Engineer: The target is a PTS system sorbose subfamily IIB component from the Terrabacteria group: MDKIGHVRIDDRLIHGQIVASWISVLGCNTIVVADDKAAGDPLQSMLLEMAVPPGIKLKILKVADAAAWLNSPEAERPRTLVVLRDVVSALALVDQGVELDEINVGNVSANPKKTKYSKSVWLDEQDIENFRSLRDKGIYLEVRVVPSEKGTDLFSMVK

The starting binder is a nanobody: QVQLQESGGGLVQAGGSLRLSCAASERTLSIIVMGWFRQGPGKEREFAAAIRYDGSSTYYADSVKGRFTISRDNDKNTVYLQMNSLKPDDTAVYYCAALEDLADYSSDPEEYFPYWGQGTQVTVSS

In silico complex, binder last:
Amino acid sequence: MDKIGHVRIDDRLIHGQIVASWISVLGCNTIVVADDKAAGDPLQSMLLEMAVPPGIKLKILKVADAAAWLNSPEAERPRTLVVLRDVVSALALVDQGVELDEINVGNVSANPKKTKYSKSVWLDEQDIENFRSLRDKGIYLEVRVVPSEKGTDLFSMVK
Amino acid sequence: QVQLQESGGGLVQAGGSLRLSCAASERTLSIIVMGWFRQGPGKEREFAAAIRYDGSSTYYADSVKGRFTISRDNDKNTVYLQMNSLKPDDTAVYYCAALEDLADYSSDPEEYFPYWGQGTQVTVSS
Repeated sequence: MDKIGHVRIDDRLIHGQIVASWISVLGCNTIVVADDKAAGDPLQSMLLEMAVPPGIKLKILKVADAAAWLNSPEAERPRTLVVLRDVVSALALVDQGVELDEINVGNVSANPKKTKYSKSVWLDEQDIENFRSLRDKGIYLEVRVVPSEKGTDLFSMVK
Repeated sequence: QVQLQESGGGLVQAGGSLRLSCAASERTLSIIVMGWFRQGPGKEREFAAAIRYDGSSTYYADSVKGRFTISRDNDKNTVYLQMNSLKPDDTAVYYCAALEDLADYSSDPEEYFPYWGQGTQVTVSS
């Protein structure tokens, strides 16, 4: 199967200016938001639709349904941007049989109970264990907010 | 800064109708979504209905679909919630909320909306 164009963790799901820059650089025509909460929330779904540039297909799916679609003949994988709310959703996607070489760690919002590792990435111990599980499966975790940034290995920061 | 003013709440018998209004103080062009939330006795505040500023899309919670209609008056910066076939379970304080451009869309719906009215009480008697 062709590789997915880009897979990104962003707990804001779609932040319009950031997503627009990624779509433009990657040449994506489809965004898949793989998130159980968003898939069940008509208001959140409407708000996500507003953040997507004209001409881009948006699919808001539960993680299991997103995995099924991504593995189907209908998926144009190289032109698909997959967005995940958190590392738990990323693990769930991989557990459903979606093969990934790398995941962009785009944003994990500030929280008083989490440690700051970059301007955009705050993690607790459970987050780090979950990211380590992904790395142990051979997946590269790259911290990068926008395409113009130099990407950084998450595990160069958390040591 | 956008200020929101609800009106039209009150007492109504089950099966009756009410129309709520929410007037925005300014900047209808900067507001991209207006909506209604409600909080019943002892319940958490929940989404009821929303409309895009240009009227192109409306969205409803399952609990109100077919009974409530949200609409917008472009000339008056006003959003309406027509509530028909009211039930005692619709008893709540109804809040108008507004979203301006460039909001963060990642969190719970209430966290998306920076602007809220003070609320108007709707009471549905059996």

Where is the site?

Analyst: It spans target residues Pro42 to Ala51, a helical, largely hydrophobic stretch, plus loop residues Asp11 to His15, Asp41 and Arg85. All structures and substitution effects here are computed predictions, not measurements. Numbering is sequential, without an antibody scheme, and each variant is built on and compared with the best design so far, the reference.

Engineer: The starting binder has no reliable pose, so its Tyr112 in CDR3 has no assignable contacts. How does p.Tyr112Asn alter recognition?

Analyst: Predicted recognition improves, making this the reference. Asn112 rests against target Leu47. Perhaps the smaller side chain lets CDR3 settle against the helix.

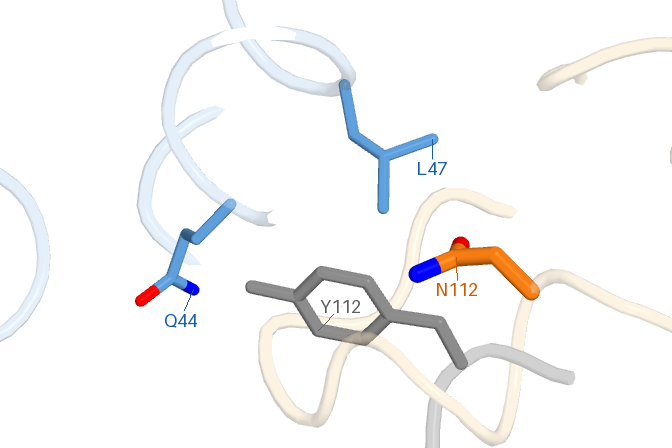
Binder p.Tyr112Asn, with the old side chain gray, the new one orange, and target Gln44 and Leu47 blue. These views use one predicted model apiece and draw its polar contacts as dashes; the discussion ignores those that don't recur across predictions.

Engineer: Binder Pro109 in CDR3 touches target Leu43 and Gln44. Does p.Pro109Leu bind less or more avidly?

Analyst: About equally avidly in the prediction, so the reference stays. Leu109 keeps only Leu43. Contacts elsewhere come and go, possibly cancelling out.

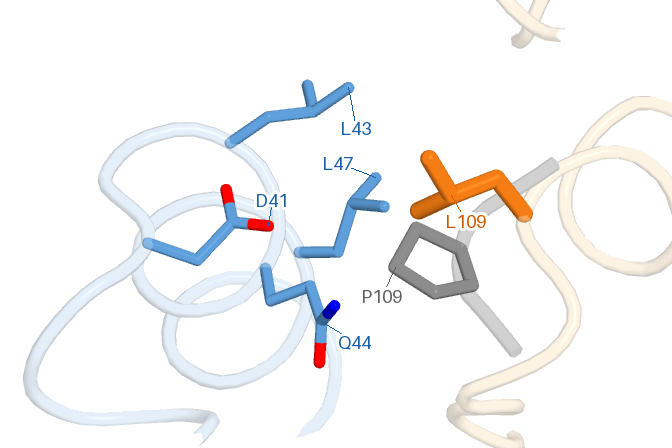
Binder p.Pro109Leu with target Asp41, Leu43, Gln44 and Leu47.

Engineer: In CDR3, Leu102 touches target Leu47, Met50 and Ala51, while Tyr105 meets target Leu47 and Leu48 and hydrogen-bonds to Gln44. True or false: p.Leu102Ile/p.Tyr105Thr weakens predicted binding.

Analyst: True, it is predicted to weaken. Ile102 loses Ala51, and Thr105 trades the Gln44 bond for bonds to the target backbone at Arg12 and Ile14. Binder Ser107 also loses its Gln44 bond, so the new bonds may not repay the lost grip on the helix.

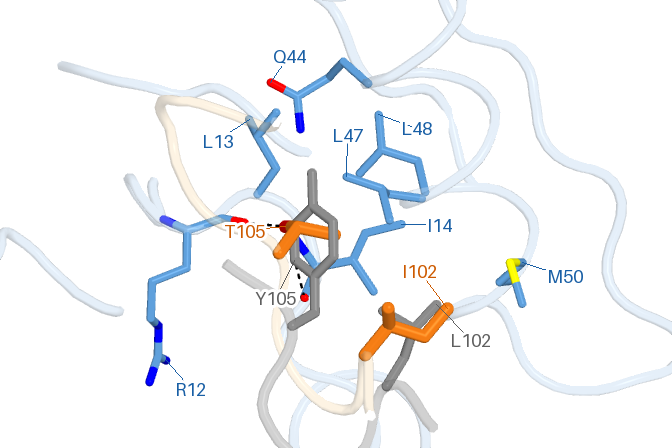
Binder p.Leu102Ile/p.Tyr105Thr with target Arg12, Ile14, Gln44, Leu47, Leu48 and Met50.

Engineer: Phe113, also in CDR3, touches target Leu43. Changing it along with the helix contacts Tyr105 and Pro109 gives p.Tyr105Trp/p.Pro109Arg/p.Phe113Leu. A stronger binder or a weaker one?

Analyst: A weaker one, as modelled, with no dependable pose. Charge beside Leu43 may be unwelcome, but the three effects cannot be separated.

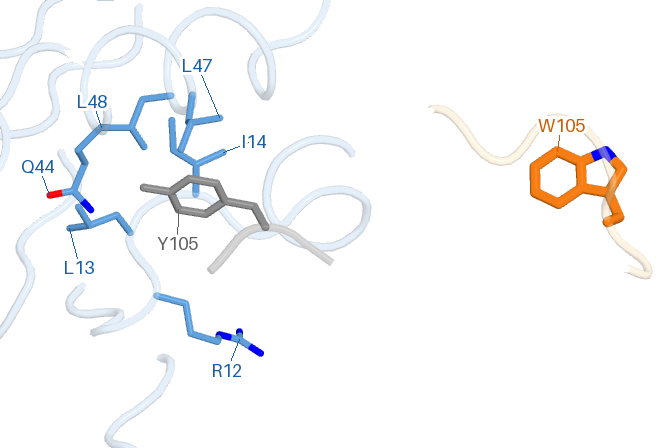
Binder p.Tyr105Trp laid onto the reference pose, with target Arg12, Ile14, Gln44, Leu47 and Leu48.

Engineer: Binder Leu102 sits against target Leu47, Met50 and Ala51. Does p.Leu102Trp alone make the binder stickier?

Analyst: No, it is predicted to be less sticky, and its placement becomes uncertain. Tryptophan is hydrophobic too, so its bulk or shape is the likely problem.

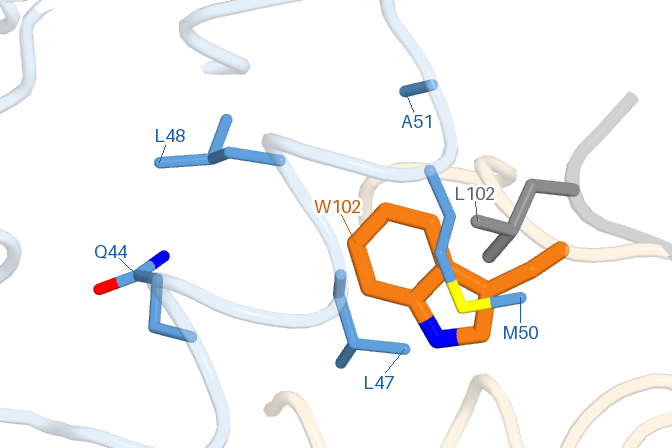
Binder p.Leu102Trp laid onto the reference pose, with target Leu47, Met50 and Ala51.

Engineer: Ser107 in CDR3 touches target Arg12, hydrogen-bonds to the Asp11 backbone, and bonds to Gln44 through its own backbone. How does p.Ser107Asp alter recognition?

Analyst: Predicted recognition worsens, and no clear pose emerges. A carboxylate near target Asp11 may be repelled, and it cannot donate a hydrogen bond as serine's hydroxyl can.

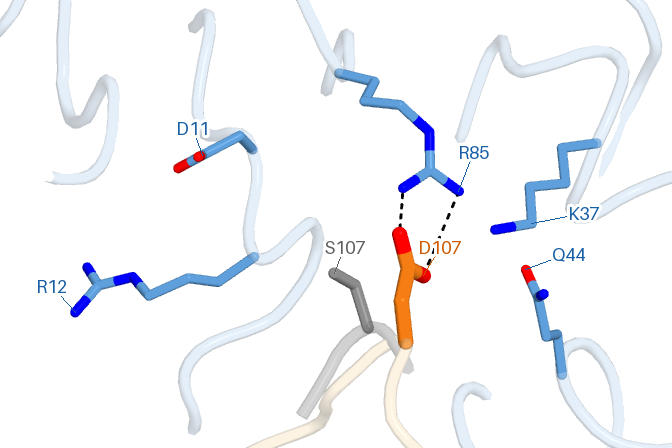
Binder p.Ser107Asp with target Asp11, Arg12, Lys37, Gln44 and Arg85.

Engineer: Arg52 in CDR2 touches target Met50, while binder Leu102 and Tyr105 share target Leu47. Does p.Arg52Trp/p.Leu102Met/p.Tyr105Gln bind less or more avidly?

Analyst: Far less avidly, by prediction, with no trustworthy pose. Altering three helix contacts probably spoils the fit, though no single substitution can be blamed.

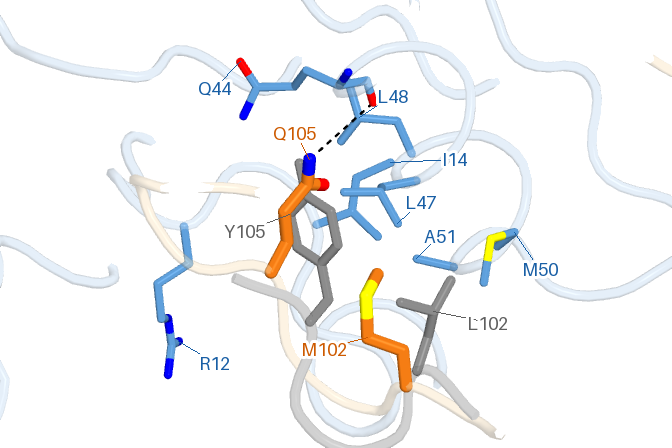
Binder p.Leu102Met/p.Tyr105Gln with target Gln44, Leu47, Leu48, Met50 and Ala51.

Engineer: Tyr59 in CDR2 touches target Met46 and hydrogen-bonds to Glu49, and binder Phe113 meets target Leu43. True or false: p.Tyr59Ile/p.Phe113Arg weakens predicted binding.

Analyst: True, computed binding weakens, and the pose is unresolved. Isoleucine lacks the bonding hydroxyl, and arginine brings charge to a hydrophobic contact. Either could matter.

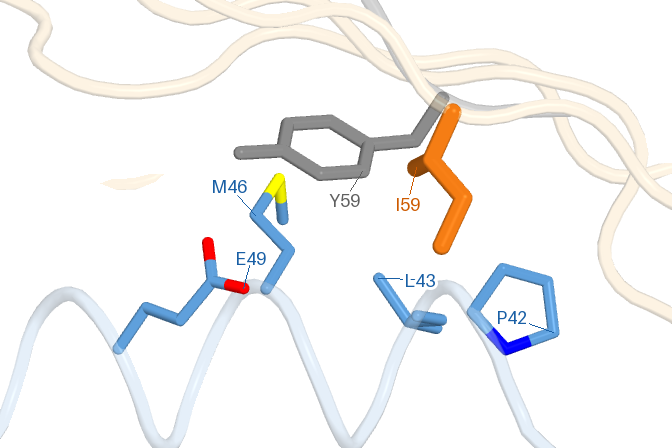
Binder p.Tyr59Ile laid onto the reference pose, with target Pro42, Leu43, Met46 and Glu49.

Engineer: In CDR3, Asp101 and Ser106 make no consistent contact, while Ser107 engages target Asp11, Arg12 and Gln44. Is p.Asp101Lys/p.Ser106Ile/p.Ser107Thr a stronger binder or a weaker one?

Analyst: A stronger one, as predicted, and it becomes the reference. Ile106 takes over from binder Tyr105, covering target Leu47 and Leu48 and bonding to Gln44 through its backbone. Tyr105 and Thr107 now touch only target Arg12, and Lys101 has no steady partner. Isoleucine plausibly suits the two leucines, although its effect is not isolated.

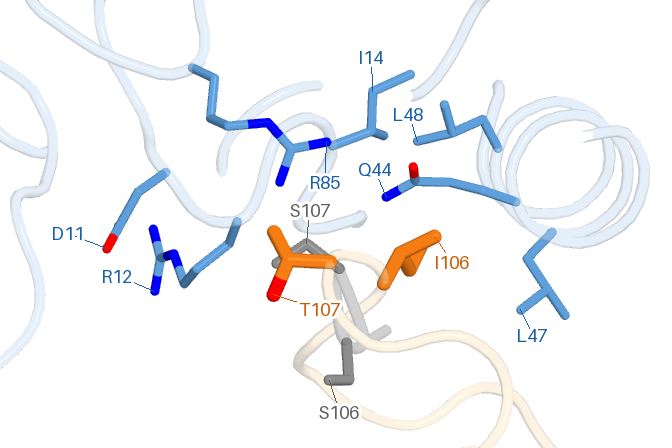
Binder p.Ser106Ile/p.Ser107Thr with target Asp11, Arg12, Gln44, Leu47 and Leu48.

Engineer: Leu99 in CDR3 only grazes target Leu47. Does p.Leu99Gln make the binder stickier?

Analyst: No, far less sticky in the prediction, with no convincing pose. So slight a contact does not explain this. Leucine may support the loop's shape in a way polar glutamine cannot.

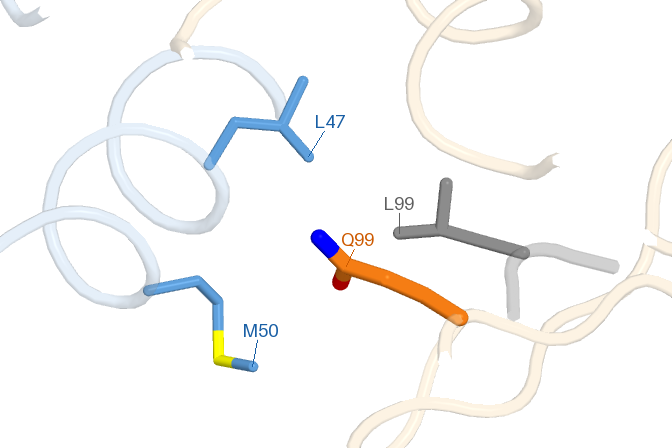
Binder p.Leu99Gln with target Leu47 and Met50.

Engineer: Binder Tyr105 now leans on target Arg12, and Glu110 in CDR3 brushes target Leu43. How does p.Tyr105Asp/p.Glu110Met alter recognition?

Analyst: Predicted recognition improves greatly, giving a new reference. Both new residues only skim those same partners, but binder Thr107 gains target Leu13 and binder Pro109 gains target Leu47, while framework Phe47 loses target Pro42. Aspartate may complement Arg12's charge, and methionine may suit Leu43's hydrophobic surroundings. The contacts alone hardly explain so large a gain.

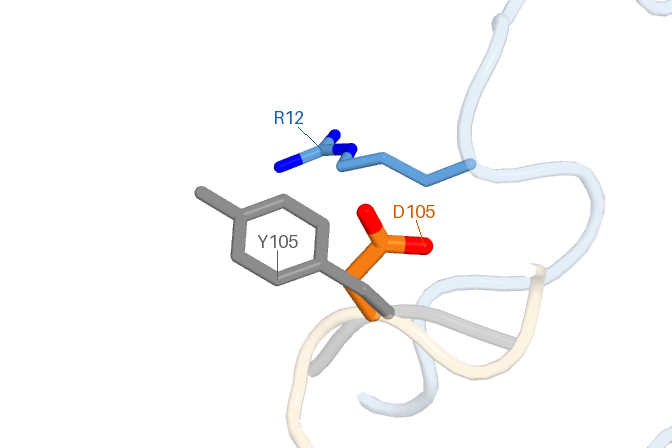
Binder p.Tyr105Asp with target Arg12.

Engineer: Binder Leu102 touches target Met50 and Ala51, and Ile106 covers target Leu47 and Leu48 while bonding to Gln44. Does p.Leu102Val/p.Ile106Phe bind less or more avidly?

Analyst: Far less avidly, as modelled. Those contacts persist, and Phe106 adds target Ile14 and Ala51. However, binder Arg52 loses its salt bridge to target Glu49, and the Thr107 and Pro109 contacts just gained disappear. The reshaped side chains may unseat other parts of the interface.

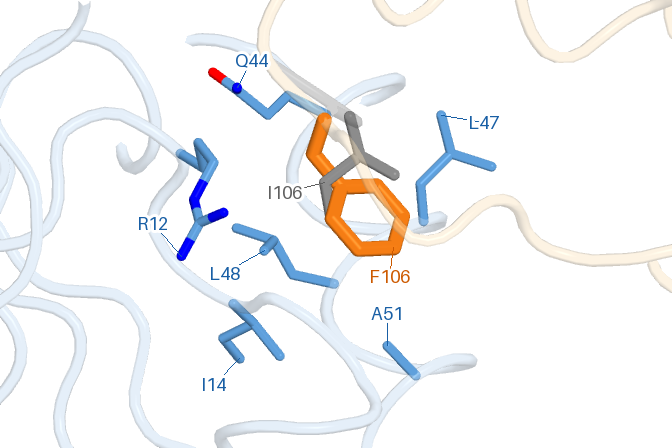
Binder p.Ile106Phe with target Ile14, Gln44, Leu47, Leu48 and Ala51.

Engineer: Val33 in CDR1 meets target Met46 and Met50, and binder Pro109 meets target Leu43, Gln44 and Leu47. True or false: p.Val33Gly/p.Pro109Leu weakens predicted binding.

Analyst: True, it is predicted to be far weaker. The pose shifts, Gly33 scarcely reaches Met50, Leu109 lacks the Gln44 contact, and the salt bridge breaks. Since p.Pro109Leu was about neutral earlier, losing valine's packing is the likelier cause, though the background differs.

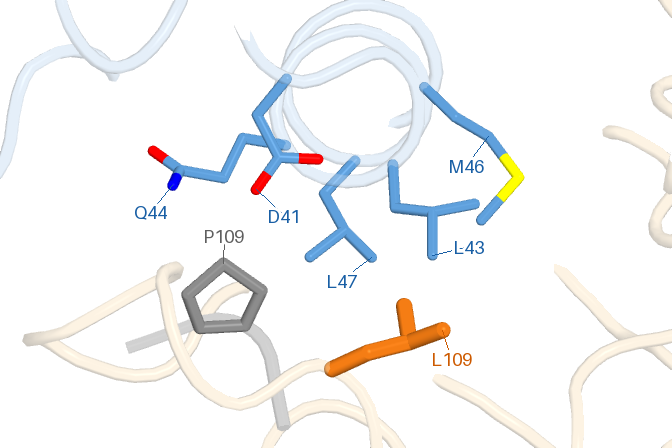
Binder p.Pro109Leu with target Asp41, Leu43, Gln44, Met46 and Leu47.

Engineer: Binder Arg52 lies against target Met46 and Met50 and pairs with Glu49. Is p.Arg52Lys a stronger binder or a weaker one?

Analyst: A weaker one, by prediction. Lys52 keeps only Met50. Positive charge alone seems insufficient, and arginine's longer reach and flat tip probably let it pack and form the salt bridge together.

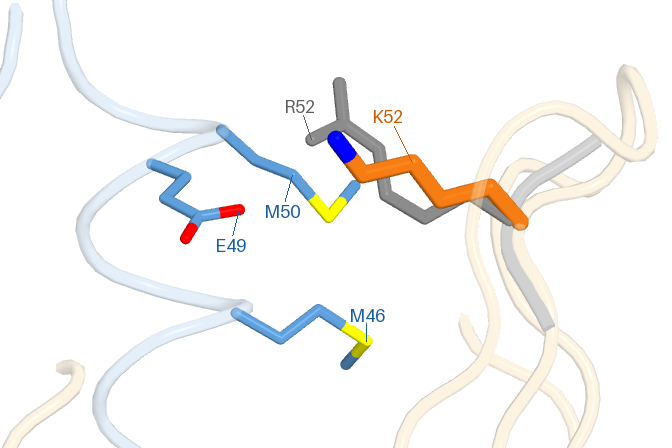
Binder p.Arg52Lys with target Met46, Glu49 and Met50.

Engineer: In CDR3, Leu99 grazes target Leu47, Asp104 brushes target His15, and Phe113 rests on target Leu43. Does p.Leu99Val/p.Asp104Tyr/p.Phe113Tyr make the binder stickier?

Analyst: No, it is expected to be far less sticky, and it cannot be placed reliably. This fits a structural role for Leu99, though either tyrosine could contribute.

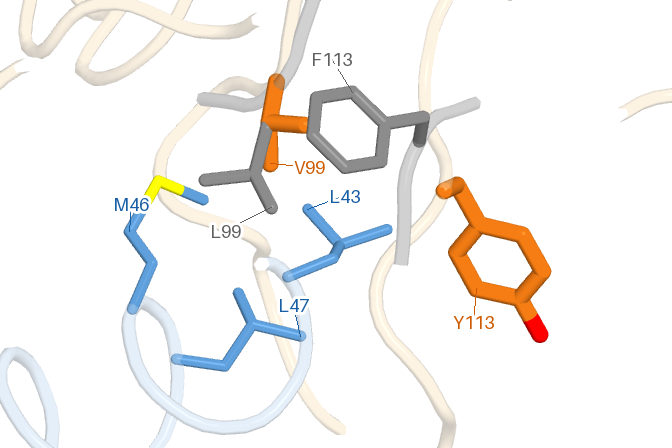
Binder p.Leu99Val/p.Phe113Tyr laid onto the reference pose, with target Leu43, Met46 and Leu47.

Engineer: Binder Leu99 lies at the edge of target Leu47, and Ile106 engages target Gln44, Leu47 and Leu48. How does p.Leu99Asn/p.Ile106Pro alter recognition?

Analyst: Predicted recognition worsens sharply, leaving no credible pose. Asparagine removes hydrophobic bulk, while proline constrains the loop and lacks a backbone hydrogen-bond donor. Either might disrupt CDR3.

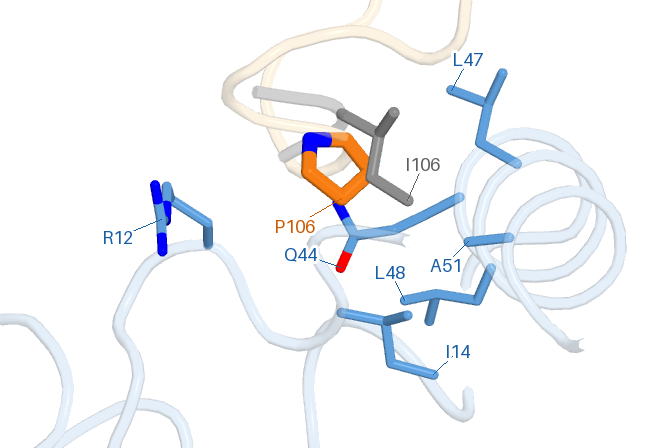
Binder p.Ile106Pro with target Arg12, Ile14, Gln44, Leu47 and Leu48.

Engineer: Which design is best overall?

Analyst: The one carrying p.Asp101Lys/p.Tyr105Asp/p.Ser106Ile/p.Ser107Thr/p.Glu110Met/p.Tyr112Asn, which has a confidently modelled interface and is predicted to bind far better than the start: QVQLQESGGGLVQAGGSLRLSCAASERTLSIIVMGWFRQGPGKEREFAAAIRYDGSSTYYADSVKGRFTISRDNDKNTVYLQMNSLKPDDTAVYYCAALEKLADDITDPMENFPYWGQGTQVTVSS

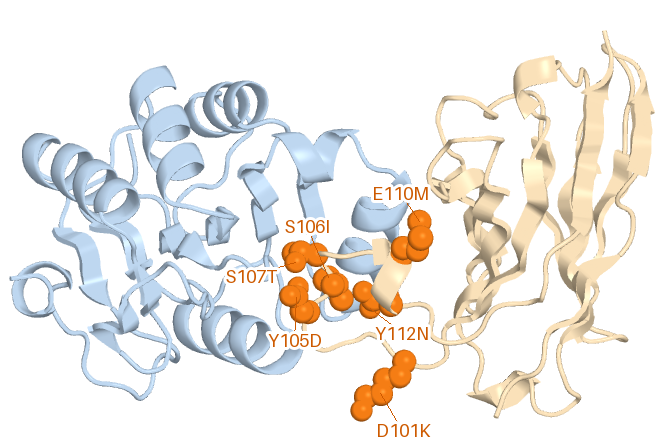
The final complex, with the target pale blue, the binder pale orange, and side chains that differ from the start as orange spheres.

Engineer: What does this target want from a binder?

Analyst: The predictions favor closely fitted hydrophobic cover for its helical stretch. Binder Phe37, Phe47, Pro109 and Phe113 surround target Leu43. Binder Ile32, Val33, Ala50 and Leu102 between them cover target Met46 and Met50. Binder Ile106 spans target Leu47 and Leu48, with the compact Asn112 also against Leu47.

Among polar contacts, they favor binder Arg52 and Tyr59 holding target Glu49, and the backbone of Ile106 bonding to target Gln44. Binder Thr107 meets the target's Arg12 loop, and Asp105 and Met110 are favored as a pair once Ile106 covers the leucines.

They disfavor tryptophan at binder position 102, aspartate at 107, lysine at 52 and probably glycine at 33. They also favor keeping binder Leu99: it hardly touches the target, yet every variant replacing it fares far worse.